Mutations in a nanobody directed at a bacterial transglycosylase SLT domain

An aspartate on a helix, within reach of both CDR1 and CDR2 of the starting nanobody, was the most distinctive residue of the site. The target was a bacterial transglycosylase SLT domain-containing protein, possibly only one domain of it. All structures and outcomes described here were computed, and none was measured.

Target sequence: MVEVEYDLGCSLNVPDKLLTWCDLIITHAGKYNIDPYLVAAVMLQESGGQPDVVSVSGAIGLMQIMPKDGIAASFLCANGPCFAERPSTQELLDPEFNINFGTRMLAGHIEKYGSVRDALKAYGPYDVGYYYADI

Starting nanobody: QVQLVESGGGLVQPGGSLRLSCVASGFTFSRSTMNWFRQAPGKEREFVAGVGGLSRSTYYADSVKGRFTVSRDDAKNTVYLQMNSLKPEDTGVYYCKRWDREKRAFLWGQGTQVTVSS

Predicted starting complex, target first:
């Protein structure tokens, strides 16, 4: 038996830096009936598993969600601030809240676009999410 | 062969209690995240509670916090859901669920009926 002890706590084969979040990934992917490896791949690409990352554009935390406040408040769309209906930075710094919101958002993209590839492109506009197949 | 079998459902009056069990076989239970879901008639399945494998952390839907307690007994390959202060809105079929690493799919049990009624 060669299974790595720290991987068995979550039933996902993910890099070590995601092991802390493994139960949350499985739980919230299950809530929205999507592949937990998709959630893990987005988390790895967006934050590397770091819950307090803030991007230069103001995206927050594990799933890099744009909040209603901070730098993100300066982005304007046709009907006012683009992210006015988003959670606060403080809410998104909470790992469980962040993962839940990001997972729901990802699931919504999959439904809207009808493909995982297009959903991942919609989630992360600078890079395509191509690591989930390797996890 | 991996199986999840729920039991402990039944008819109970409002304010009552029930304890559900989910017995697992065919996988390494002690390291698996285990979740409870429920489905009321005419509604979609909804998350109720979960317990982590490695972390042993517990998670609850807002609608059941303070009333339900999830726990696990790894020696018996069993996860429990203690449901107290039951309300008619808790009526539904209760399922346990886990991620199957080899099949790359969620595995559901058959469900156990809980009815909260006068």
């Amino acid at each position: 038996m060669v299974e790595v002890e720290y991987d068995l706590g979550c039933s996902l084969n993910v890099p070590d830096k995601l092991l802390t979040w493994c139960d949350l990934i499985i739980t919230h992917a299950g809530k929205y009936n999507i592949d937990p490896y998709l959630v893990a791949a987005v988390m790895l690409q967006e934050s590397g598993g770091q819950p307090d990352v803030v991007s230069v554009s103001g995206a927050i935390g594990l799933m890099q969600i744009m909040p209603k406040d901070g730098i993100a408040a300066s982005f304007l769309c046709a009907n006012g601030p683009c992210f006015a209906e988003r959670p606060s930075t403080q809410e998104l710094l909470d790992p469980e809240f962040n993962i839940n919101f990001g997972t729901r958002m990802l699931a919504g993209h999959i439904e809207k676009y009808g493909s995982v590839r297009d959903a991942l492109k919609a989630y992360g506009p600078y890079d395509v999410g191509y690591y989930y197949a390797d996890i | 062969q991996v199986q999840l079998v729920e039991s402990g459902g039944g008819l109970v009056q409002p304010g009552g209690s029930l304890r559900l069990s989910c017995v697992a076989s065919g996988f390494t239970f002690s390291r698996s995240t285990m979740n409870w879901f429920r489905q009321a008639p005419g509604k979609e399945r909804e998350f109720v509670a979960g317990v982590g494998g490695l972390s042993r952390s517990t998670y609850y839907a807002d609608s059941v916090k303070g009333r339900f307690t999830v726990s696990r007994d790894d020696a018996k390959n069993t996860v429990y859901l203690q449901m107290n202060s039951l309300k008619p809105e808790d009526t539904g079929v209760y399922y346990c669920k886990r991620w199957d690493r080899e099949k790359r799919a969620f595995l559901w049990g058959q469900g156990t009926q809980v009815t909260v009624s006068s």

Residues were numbered sequentially along each chain. The target's aspartate, D23, accepted hydrogen bonds from the binder's T33, G53 and S55. The binder's W99 lay against the target's S11, L12, P36 and Y37, and its F106 against A29, G30 and P36. Each variant was built on, and compared with, the best design so far, called the template. Mutations always refer to the binder.

Y59H with R101I was predicted to bind more weakly than the template. In CDR2, Y59 had rested on the target's D23 and L24, while R101 in CDR3 had touched the target's S11. The variant had no reliable pose, so neither mutation could be singled out.

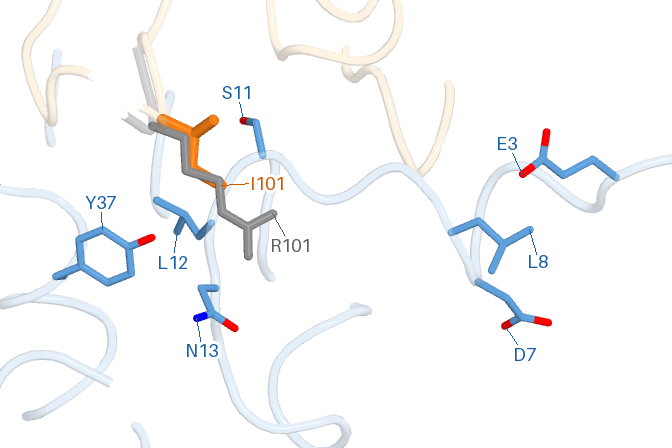
R101I near the target's S11, L12 and Y37, with the old side chain gray, the new one orange and target residues blue. Dashes in these pictures mark polar contacts in a single prediction; only those that persist from model to model count as bonds in the text.

The binder bearing R31P and R104Y was predicted to hold the target less well than the template. Position 31 in CDR1 only grazed the target's loop around G9, before and after. In CDR3, Y104 still lay on the target's Y37 but could not replace the arginine's salt bridge to D35. That loss, or proline's constraint on CDR1, may have been responsible.

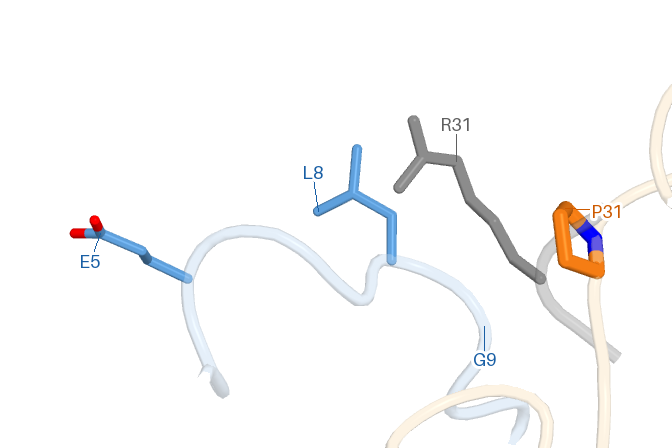
R31P beside the target's E5, L8 and G9.

Set against the template, the F29Y and T33S variant showed superior predicted binding. Both mutations lay in CDR1. F29 had made no steady contact, whereas Y29 packed on the target's S11, to which the binder's S32 now hydrogen bonded. T33 had bonded to the target's D23; the smaller S33 bonded to the D23 backbone and T27, staying against I26. The pair may have seated CDR1 more closely, and it entered the template.

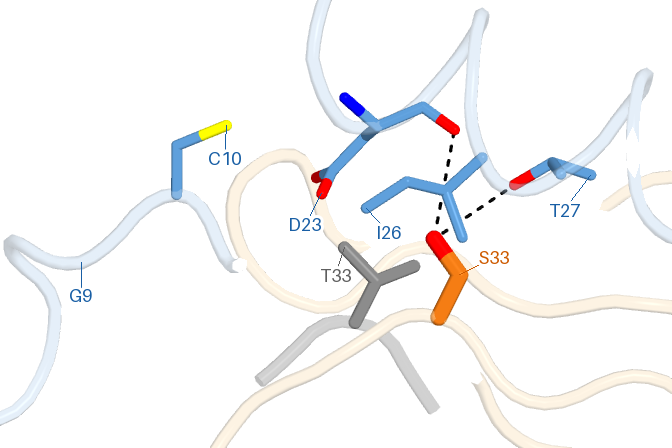
T33S with the target's D23, I26 and T27.

The predicted affinity conferred by Y29I and S55H fell far below the template's. Y29 had packed on the target's S11, and S55 in CDR2 had bonded to D23 through both backbone and side chain. No dependable pose emerged. Losing the tyrosine, crowding the aspartate with a ring, or both could explain this.

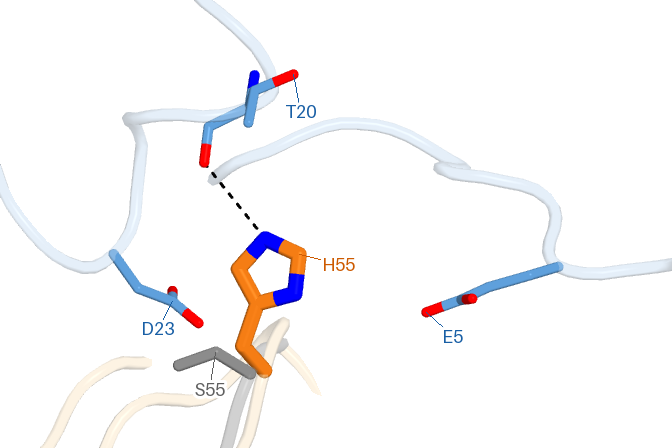
S55H near the target's T20 and D23.

S55N with K97L seemed to diminish predicted affinity. N55 scarcely reached the target's D23, where serine had hydrogen bonded. In CDR3, K97 had bonded to the target's N33 and G30 backbone, but leucine, having no side-chain donor, merely rested on G30. New packing of the binder's Y29 on the target's D7 apparently did not compensate.

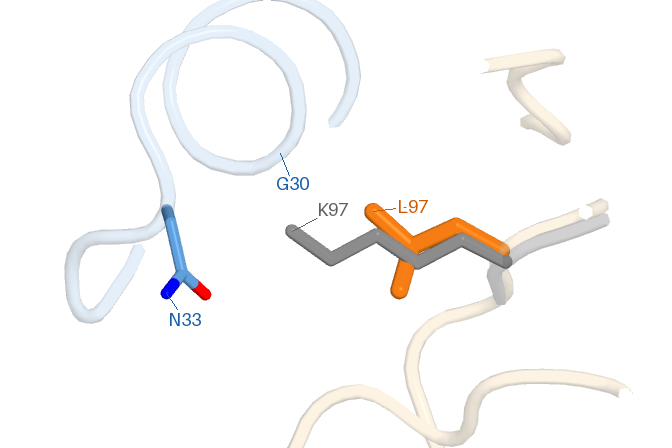
K97L beside the target's G30 and N33.

R31D with F106A was far weaker than the template in the prediction. R31 had only brushed the target's G9, whereas F106 in CDR3 had covered its I26, A29, G30 and P36. The variant could not be placed with confidence. Stripping the ring from this nonpolar patch was the likelier cause, although a new negative charge near an acidic target might also have mattered.

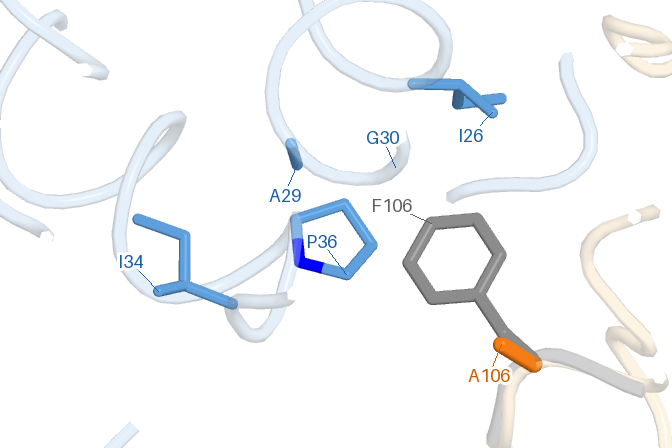
F106A with the target's I26, A29, G30 and P36, the variant laid onto the earlier design's pose.

The binder carrying G52Q and Y59P, both in CDR2, was expected to bind about as well as the template. Like the glycine, Q52 made only glancing contact with the target's D23. P59 kept the tyrosine's packing on the target's T27 but lost L24 and E96. New hydrogen bonds, from the binder's S33 to D23 and S57 to E96, may have offset this. The template was kept.

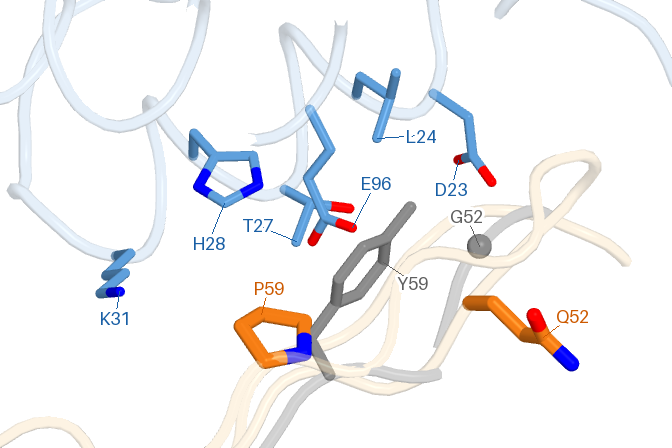
Y59P and G52Q with the target's D23, L24, T27 and E96.

The G53S and F106W variant was barely distinguishable from the template in computed binding. In CDR2, S53 retained the backbone bond to the target's D23 and added bonds to D23 and the G9 backbone. W106 covered the same patch as phenylalanine and bonded to the target's I34 backbone. However, the binder's S33 exchanged its bond to T27 for one to D23, and its W99 lost a bond to the S11 backbone. Gains and losses perhaps cancelled, and neither mutation was retained.

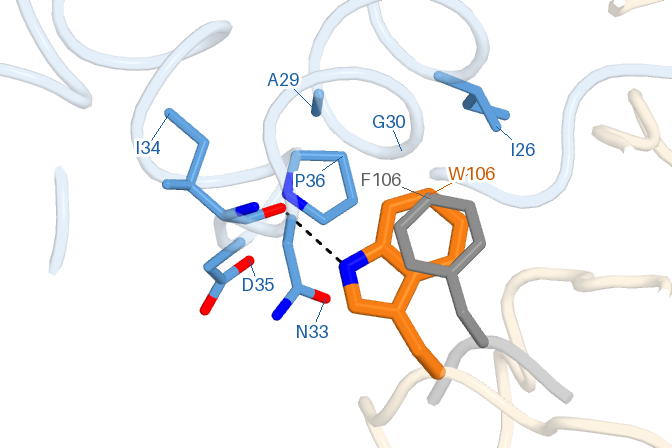
F106W with the target's I26, A29, G30, I34 and P36.

The modelled affinity conferred by Y29F and G53S trailed the template's by a wide margin. S53 again bonded to the target's D23 and G9, but F29 lost the tyrosine's steady contact with S11. Because G53S had been tolerated in the preceding variant, removal of the tyrosine hydroxyl was the probable cause, although no hydrogen bond from it had been identified.

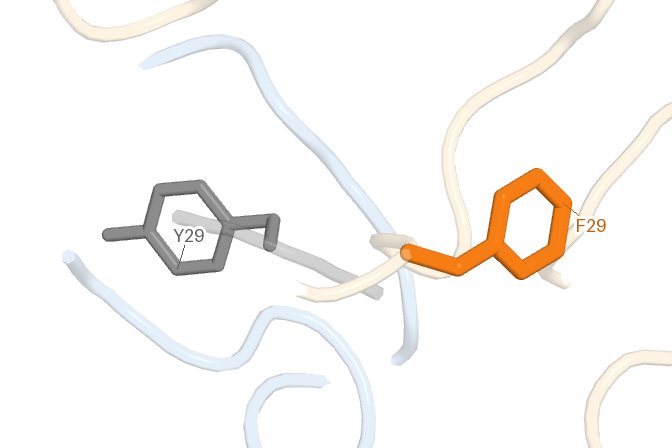
Y29F, with the old binder laid onto the new pose and no target residue close enough to be drawn.

Y29I with G53M appeared to reduce predicted affinity sharply. Y29 had lain on the target's S11, and the G53 backbone had bonded to D23. No credible pose was obtained. Methionine may have been too bulky beside the aspartate, but the loss of Y29, shared with other much weaker variants, could have sufficed.

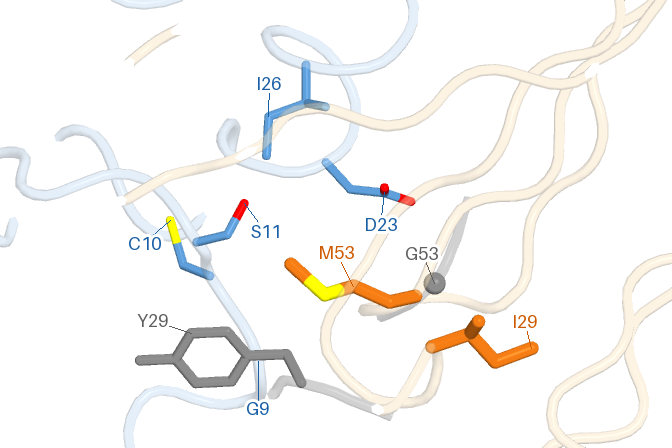
G53M and Y29I with the target's G9, S11 and D23.

For L54I with F106M, predicted binding was much weaker than for the template. L54 in CDR2 had packed on the target's G9 and bonded to D23 through its backbone, and F106 had covered the patch around P36. Both replacements remained hydrophobic, yet the pose became uncertain. Shape may therefore have mattered, either the branching at position 54 or the flat ring at 106.

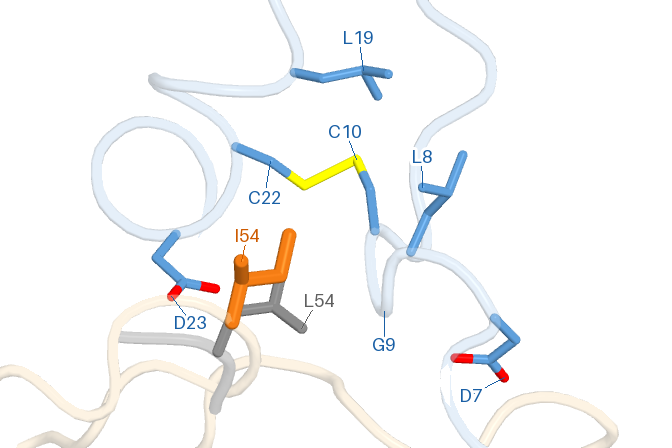
L54I near the target's G9, C10, C22 and D23.

The binder bearing S33A and G53S was predicted to hold the target roughly as well as the template. A33 still touched the target's I26 but gave up the serine's bonds to T27 and the D23 backbone, while S53 added a bond to D23. Either one change compensated for the other, or the hydroxyl at 33 contributed little. The template was unchanged.

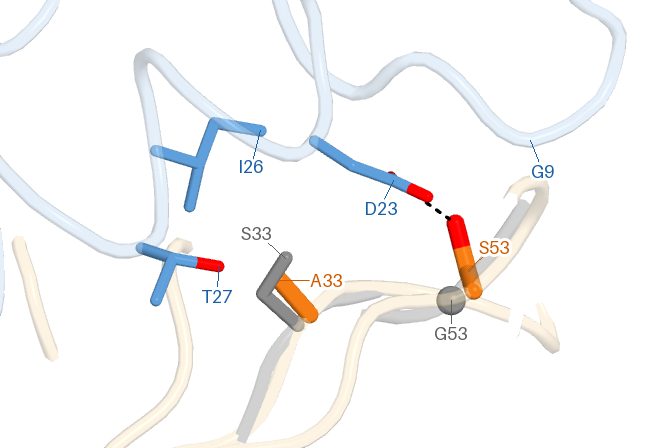
S33A and G53S with the target's G9, D23, I26 and T27.

Compared with the template, the Y59T and R101Y variant had superior computed binding. T59 traded packing on the target's L24, T27 and E96 for a hydrogen bond to E96. Y101 extended the arginine's contact with the target's S11 to L12, a nonpolar neighbor plausibly suited to a ring. The binder's S33 also gained a bond to D23, and its framework F37 met the target's G30. Both mutations were carried forward, their separate contributions unknown.

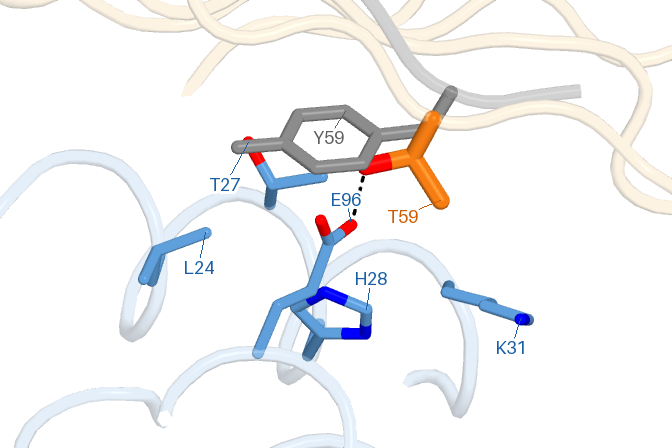
Y59T with the target's L24, T27 and E96.

The predicted affinity conferred by S30A and S57F exceeded the template's. S30 in CDR1 had lacked a steady contact, whereas A30 packed on the target's Y6 and formed a backbone-to-backbone bond with D7. In CDR2, S57 had only skimmed the target's D23 and L24, but F57 spread over L24, T27, H28 and E96. Its ring may have used surface vacated by Y59T. Either mutation could have helped, and both joined the template.

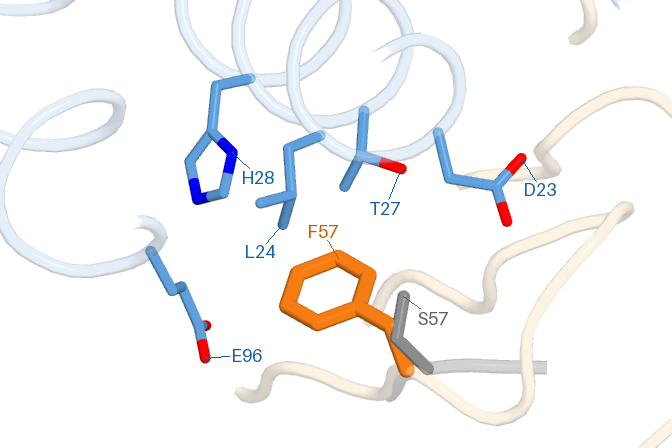
S57F with the target's L24, T27, H28 and E96.

K103S with A105V seemed to leave predicted affinity essentially intact. Neither CDR3 position contacted the target steadily before or after, which probably explained the tolerance. Neither mutation was adopted.

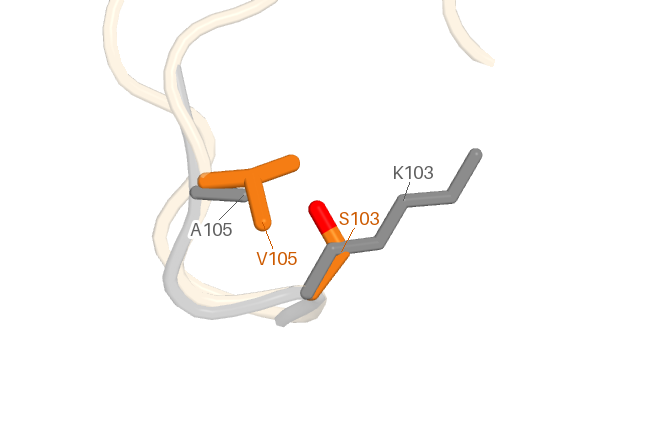
K103S and A105V, with no target residue close enough to be drawn.

The best design overall carried F29Y, S30A, T33S, S57F, Y59T and R101Y. Its interface was modelled with confidence, and its predicted binding far exceeded that of the starting nanobody.

Final nanobody: QVQLVESGGGLVQPGGSLRLSCVASGFTYARSSMNWFRQAPGKEREFVAGVGGLSRFTTYADSVKGRFTVSRDDAKNTVYLQMNSLKPEDTGVYYCKRWDYEKRAFLWGQGTQVTVSS

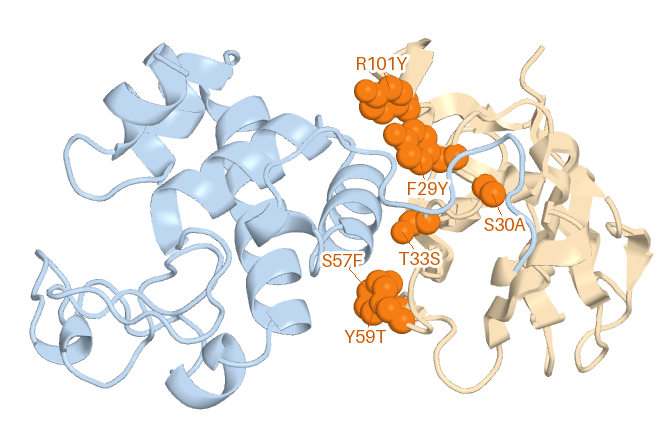
The whole final complex, with the target pale blue, the binder pale orange and side chains differing from the start as orange spheres.

The predictions favored small residues and hydrogen-bond donors around the target's D23, supplied by the binder's S33, G53 and S55, with L54 packed alongside. Along the target's Y6 to L12 loop, they favored tyrosine at binder position 29, accompanied by A30, S32, W99 and Y101. Aromatic rings suited the target's helical surfaces: F57 on L24, T27 and H28, paired with a small residue at 59, and phenylalanine or tryptophan at 106 on I26, A29, G30 and P36. The binder's K97 provided a donor for the target's G30 backbone and N33.

Since mutations were tested in pairs, the changes to avoid were inferences. The predictions most consistently disfavored replacing the binder's Y29, even with phenylalanine, followed by enlarging S55 or removing the ring at 106. G53M, L54I, K97L, R104Y and substitutions of R31 also appeared only in variants predicted to bind more weakly.